# Designing a minibinder for a Bacillota site-specific integrase

The target was a site-specific integrase from Bacillota, possibly a single domain of it.

Target sequence: MQIETFVKDFEEFLIKEGKMQKTIISYTGDVKMFLEFLNSKGVTFDGNLTRFYITAYKEHLIKENYTISTINKKINSLHSFNQY

Starting minibinder: NKELEEAKKKPPTEKDKRSYDWAAEELKKLLDEEDDDKLIESFEDFEEAFGGKIEIMMALMKTDQLGKLYRRAKQKAEAAKKALQQ

In silico complex, binder last:
Amino acid sequence: MQIETFVKDFEEFLIKEGKMQKTIISYTGDVKMFLEFLNSKGVTFDGNLTRFYITAYKEHLIKENYTISTINKKINSLHSFNQY
Amino acid sequence: NKELEEAKKKPPTEKDKRSYDWAAEELKKLLDEEDDDKLIESFEDFEEAFGGKIEIMMALMKTDQLGKLYRRAKQKAEAAKKALQQ
């Protein structure tokens, strides 16, 4: 399944939930960035958001010098993506 | 296994090389981990993500290096579990 398909499906879900546009842009952007990270590692996301991927992504964000607050926000977006 | 036999026949892609290298890199980190609790948890996480793919990845890259790393990491994690039971 392509990155854009995952992102579009999640966007449609957030719209149906009545989320504000800024929230939708923020969450879908965070999900897209994560899926691009996996793709850079040679992994095509199959719908299974393992703790391994989350831990690896956190390490990546730390190396990229994101603040702890920003990292936590991005991970929360992924948990919302996993639950929908 | 049809998927494994198909993997043996085709050339590796750049994507296959990247994911193989990532799995190998992570296994090497597990082999260097000295905290038993962290090792056990991290190996379980690795196995959830990669455990079922090790044979296919070796077949695609036509090497058993990843399998050797995997077996060493698994043995280390099992020893750590035994140590914590004592």

All structures and effects on binding described here came from computer prediction, not from laboratory measurement.

## The contacts around target T50 and F52

The first variant, E48->Y + F50->L in binder helix 3, was predicted to improve binding. Binder E48 had rested against target T50, and tyrosine kept that contact while adding a hydrogen bond to target N48. The smaller leucine lay against target F52, as the phenylalanine had. Nearby, binder F46 gained contact with target F52 and binder A49 with target T50, while binder W22 lost touch with target L38. Neither swap could be credited alone, but together they became the incumbent, the best design so far and the basis for further swaps.

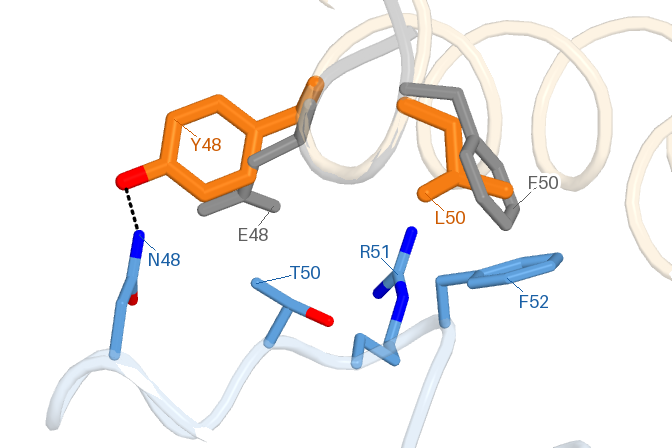
E48->Y + F50->L beside target N48, T50, R51 and F52, with old side chains in gray, new ones in orange and target residues in blue. Throughout, dashed lines are the polar contacts of just the one model drawn; the description keeps to bonds found in a majority of the models.

E26->I + A49->K was predicted to be very harmful, yielding no reliable binding pose. Binder E26, in helix 2, had touched target F52 and sat near the like-charged target E59. Binder A49 had nestled against target T50 and F52, where a long, charged lysine may not have fitted, although either swap could have been responsible.

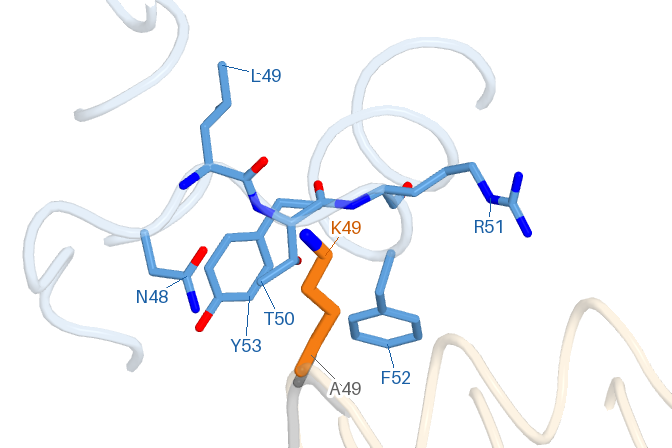
A49->K, overlaid on the incumbent's pose, near target T50, F52 and Y53.

## Helix 2 and the target's G42 loop

K15->R underperformed badly in silico, and the complex could not be modelled with confidence. Binder K15 had lain against target G42 and hydrogen-bonded to target T44. Arginine preserves the positive charge, so its broader tip may have been the difficulty beside this loop.

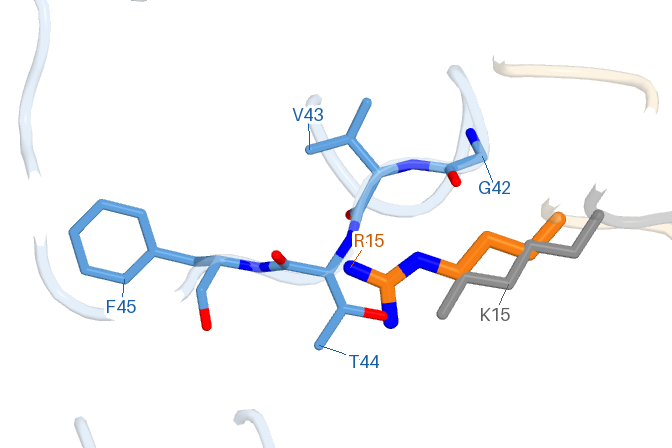
K15->R, overlaid on the incumbent's pose, by target G42, V43 and T44.

S19->L was predicted to be beneficial and became the incumbent. Like serine, leucine touched target G42 and made a backbone-to-backbone hydrogen bond with target K41, a bond that needs no particular side chain. Binder K15 also gained packing against target T44. Glycine leaves the target's backbone exposed, and a larger nonpolar residue may have covered it better.

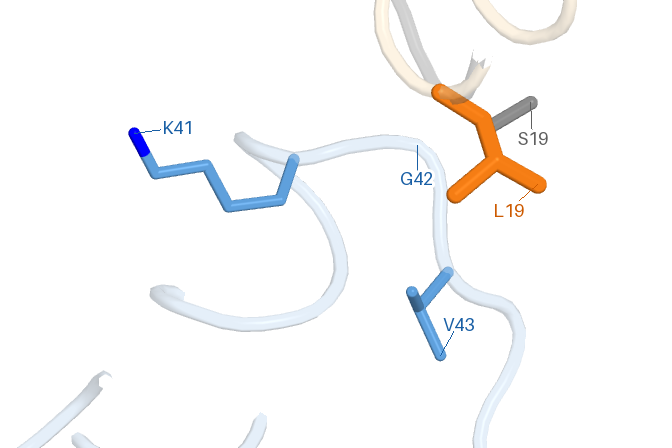
S19->L alongside target K41, G42 and V43.

At the same position, L19->Q was predicted to impair binding, so leucine stayed. Glutamine retained the backbone bond and the contact with target G42, but binder K15 no longer packed against target T44. Since serine and glutamine both trailed leucine, nonpolar character probably mattered more than length.

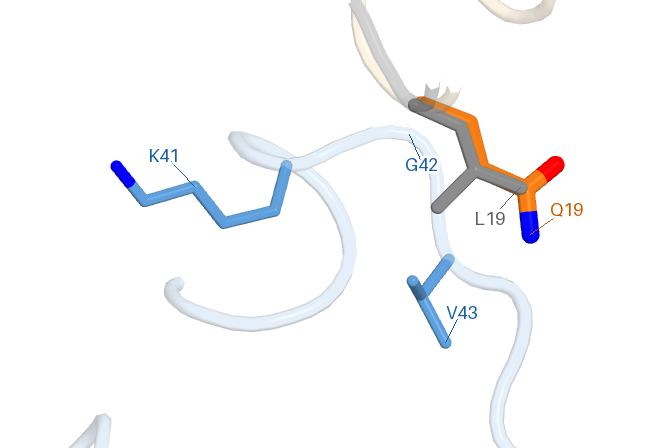
L19->Q next to target K41, G42 and V43.

## Target R51 and the aromatic patch

E41->K + A59->V + T63->R was predicted to be neutral and was not kept. Binder E41, in helix 3, had formed a salt bridge with target R51. Lysine still touched that arginine, but put like charges close together. Binder positions 59, in helix 3, and 63, in a loop, had no consistent target contact before or after. Either the salt bridge contributed little or the other swaps offset its loss.

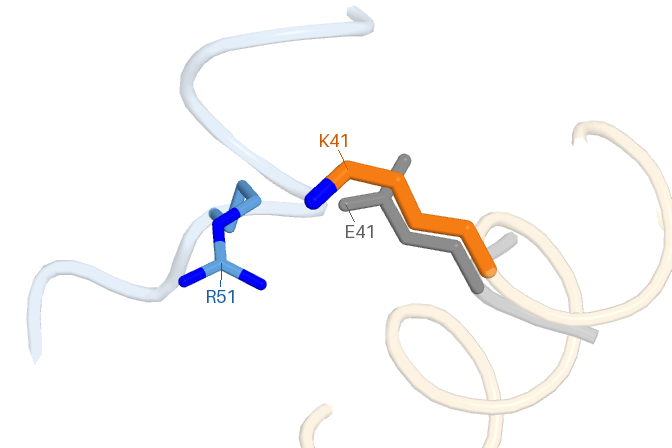
E41->K opposite target R51.

W22->E was predicted to be severely deleterious, leaving no dependable pose. From helix 2, binder W22 had spanned target K41, V43, F52, Y53 and A56. A large aromatic ring suits such a mostly nonpolar patch, whereas glutamate would probably cover less of it and bury a charge.

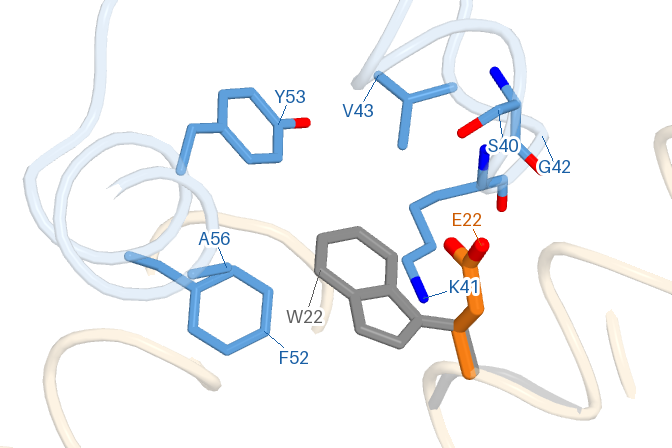
W22->E, overlaid on the incumbent's pose, among target K41, V43, F52, Y53 and A56.

## The G42 loop and the face of helix 3

K15->L was predicted to impair binding greatly, with no trustworthy placement of the binder. In this incumbent, binder K15 had hydrogen-bonded to target N39 and T44 and lain against target G42 and T44. Leucine cannot make those side-chain bonds, and its branched shape may also have fitted poorly; this variant could not separate the two explanations.

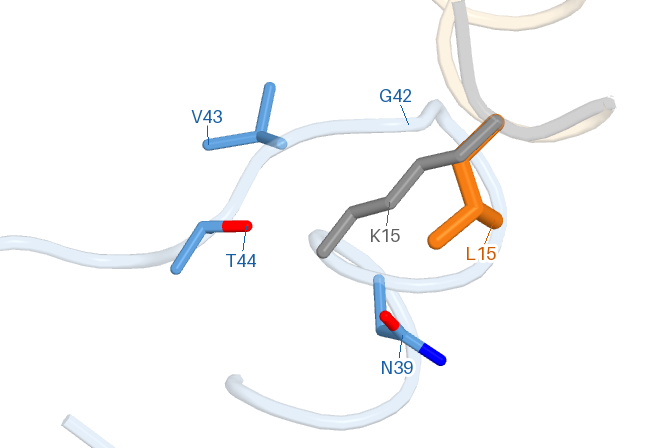
K15->L, overlaid on the incumbent's pose, near target N39, G42 and T44.

E41->K + A59->V + M61->F outperformed the incumbent in silico and replaced it. Binder K41 again gave up the salt bridge while staying in contact with target R51. Binder positions 59 and 61, both in helix 3, had no lasting contact with the target, so the contacts did not explain the gain. The earlier neutral variant had carried T63->R instead of M61->F. The phenylalanine may have helped the binder's own packing, but it was never tested alone.

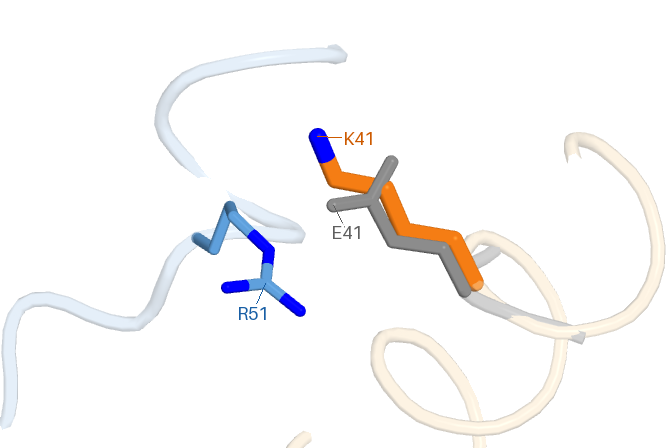
E41->K beside target R51.

For K15->Y + F46->I + A49->M, the predicted harm was large, and no credible pose emerged. The binder lost K15's hydrogen bond to target T44 and the F46 ring that had met target F52. Binder A49, by then touching target T50, F52 and Y53, became much longer. Crowding at position 15 or 49 was plausible, but no single swap could be blamed.

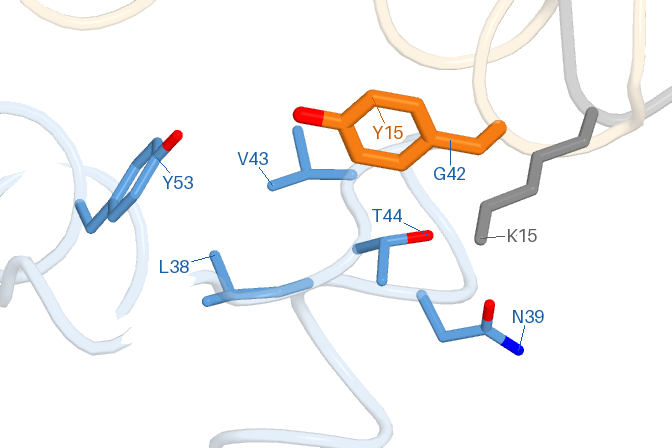
K15->Y, overlaid on the incumbent's pose, by target N39, G42, V43 and T44.

R18->N + A49->I also fell far short in silico, without a well-defined complex. Binder R18, in helix 2, had touched target S40 and hydrogen-bonded to the backbone of target N39 and S40, which the shorter asparagine might not reach. Isoleucine also added bulk where alanine had met target T50, F52 and Y53. Either change could have disrupted the fit.

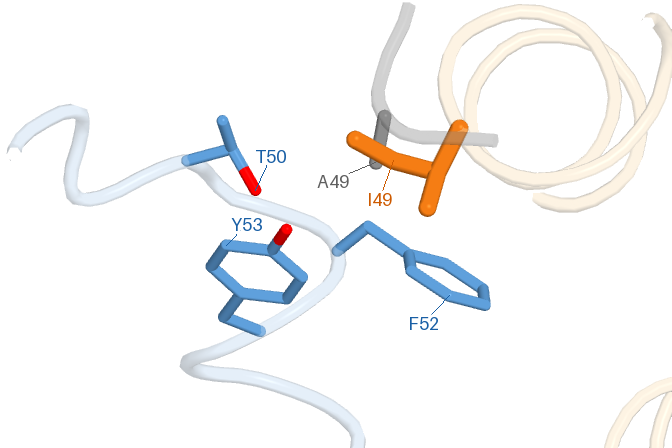
A49->I facing target T50, F52 and Y53.

K15->A was predicted to be harmless but no improvement, so the incumbent kept its lysine. Alanine only grazed target G42 and lost the packing and hydrogen bond with target T44, while binder R18 gained contact with target K41. The lysine's contacts therefore seemed dispensable. In hindsight, arginine and leucine had more likely suffered from their shapes than from lost bonds.

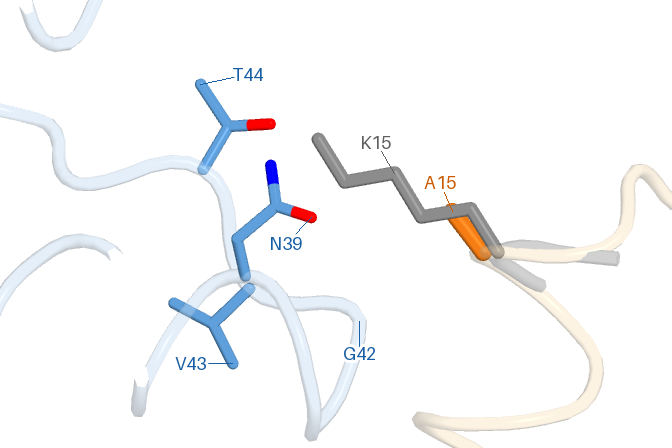
K15->A near target N39, G42, V43 and T44.

## Target N39 and S40, and the stretch from N48 to F52

R18->F + L50->A was predicted to be strongly deleterious and gave no convincing pose. Phenylalanine could not donate binder R18's hydrogen bonds to the backbone of target N39 and S40. Alanine offered less surface than binder L50 had laid against target F52. Both losses may have contributed.

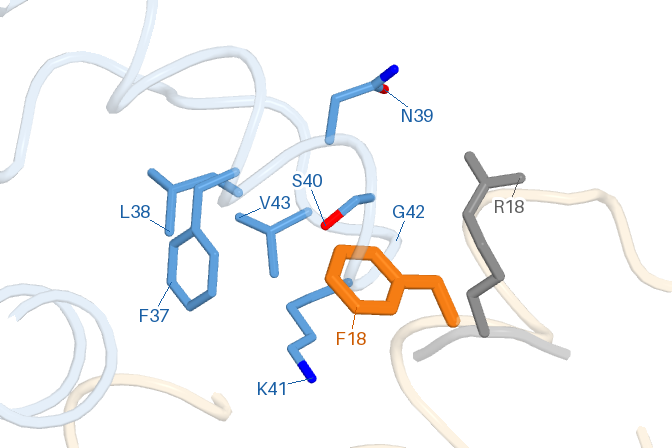
R18->F, overlaid on the incumbent's pose, beside target N39, S40 and K41.

K41->P + D45->E + Y48->E underperformed by a wide margin in silico, leaving the binder's position uncertain. Proline, replacing a residue that touched target R51, could have distorted helix 3. Binder D45 had touched target R51 and F52 and formed a salt bridge with R51, whose geometry a longer acid might upset. Position 48 lost the tyrosine that met target N48 and T50. These effects could not be disentangled.

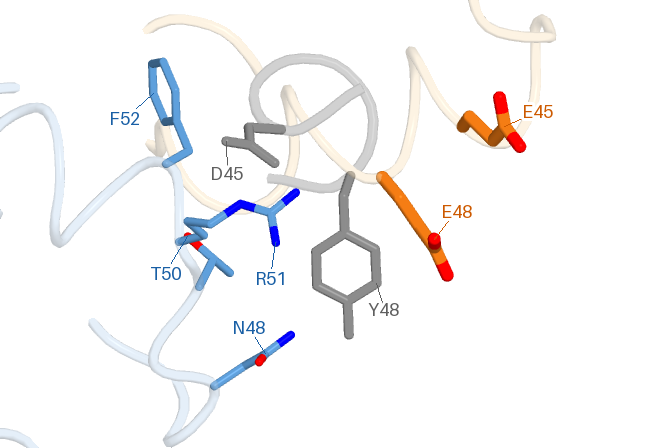
D45->E + Y48->E, overlaid on the incumbent's pose, near target N48, T50, R51 and F52.

Y48->K was predicted to be harmful. Binder Y48 had hydrogen-bonded to target N48 and rested on target T50, whereas lysine held no stable contact. This single swap supported a role for tyrosine, whose rigid ring and hydroxyl probably served the two target residues at once.

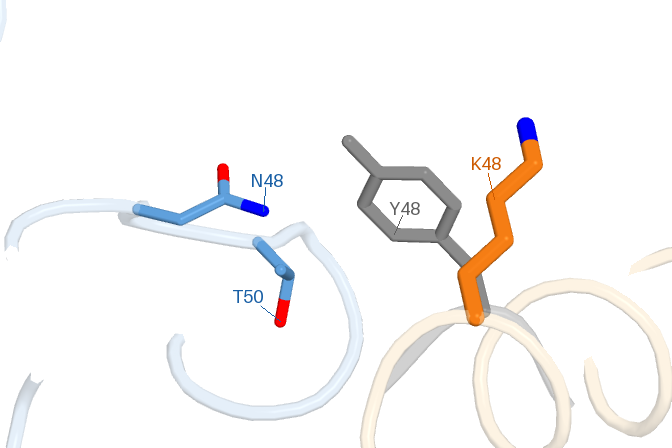
Y48->K by target N48 and T50.

R18->S + D45->I was predicted to impair binding severely, again without a reliable pose. Serine was probably too short for binder R18's bonds to the backbone of target N39 and S40. Isoleucine could not replace binder D45's salt bridge to target R51. Two polar interactions went together, so their separate importance remained unknown.

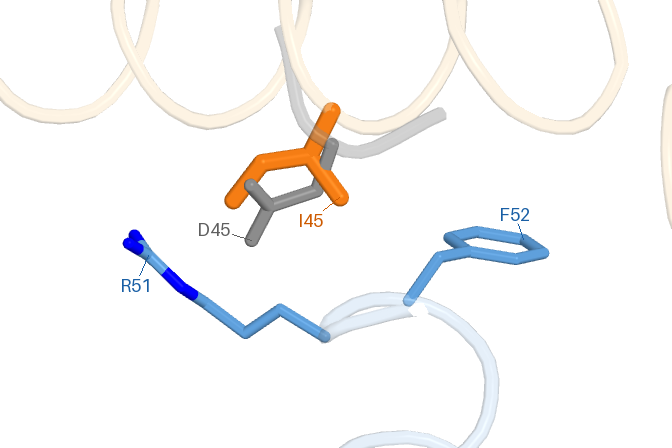
R18->S's partner swap, D45->I, next to target R51 and F52.

## The interface as a whole

The best design carried S19->L + E41->K + E48->Y + F50->L + A59->V + M61->F. It far outperformed the starting minibinder in silico, and its interface was modelled with confidence.

Final sequence: NKELEEAKKKPPTEKDKRLYDWAAEELKKLLDEEDDDKLIKSFEDFEYALGGKIEIMMVLFKTDQLGKLYRRAKQKAEAAKKALQQ

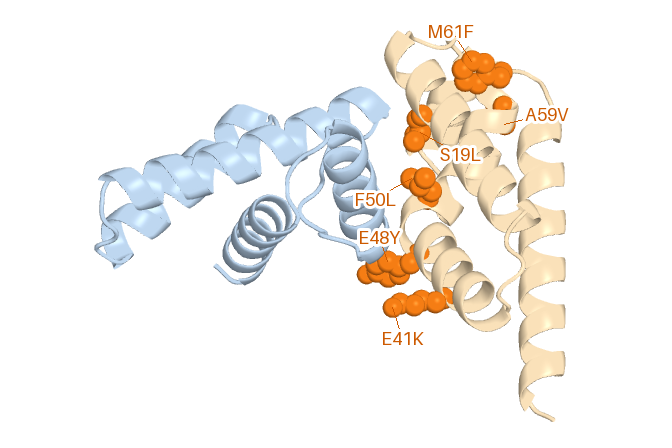
The whole final complex, with the target in pale blue, the binder in pale orange and side chains that differ from the start as orange spheres.

The predictions favored nonpolar coverage of the patch around target F52. Binder W22 had the clearest support, as a large aromatic spanning target V43, F52, Y53 and A56, and binder F46, A49 and L50 surrounded target F52 from helix 3. Position 49 appeared to need a small side chain, although larger ones were tried only in combinations.

Around this center, the predictions favored a nonpolar binder L19 over target G42 and binder Y48 against target N48 and T50. Binder R18, bonding to the backbone of target N39 and S40, and binder D45, pairing with target R51, looked worth preserving, though neither was changed alone. Binder position 15 accepted lysine or alanine, and position 41 did not require an acid.

The swaps most clearly disfavored in the binder were glutamate at 22 and arginine or leucine at 15, followed by glutamine at 19 and lysine at 48. Combined variants also gave reason for caution about bulk at 49 and proline within helix 3.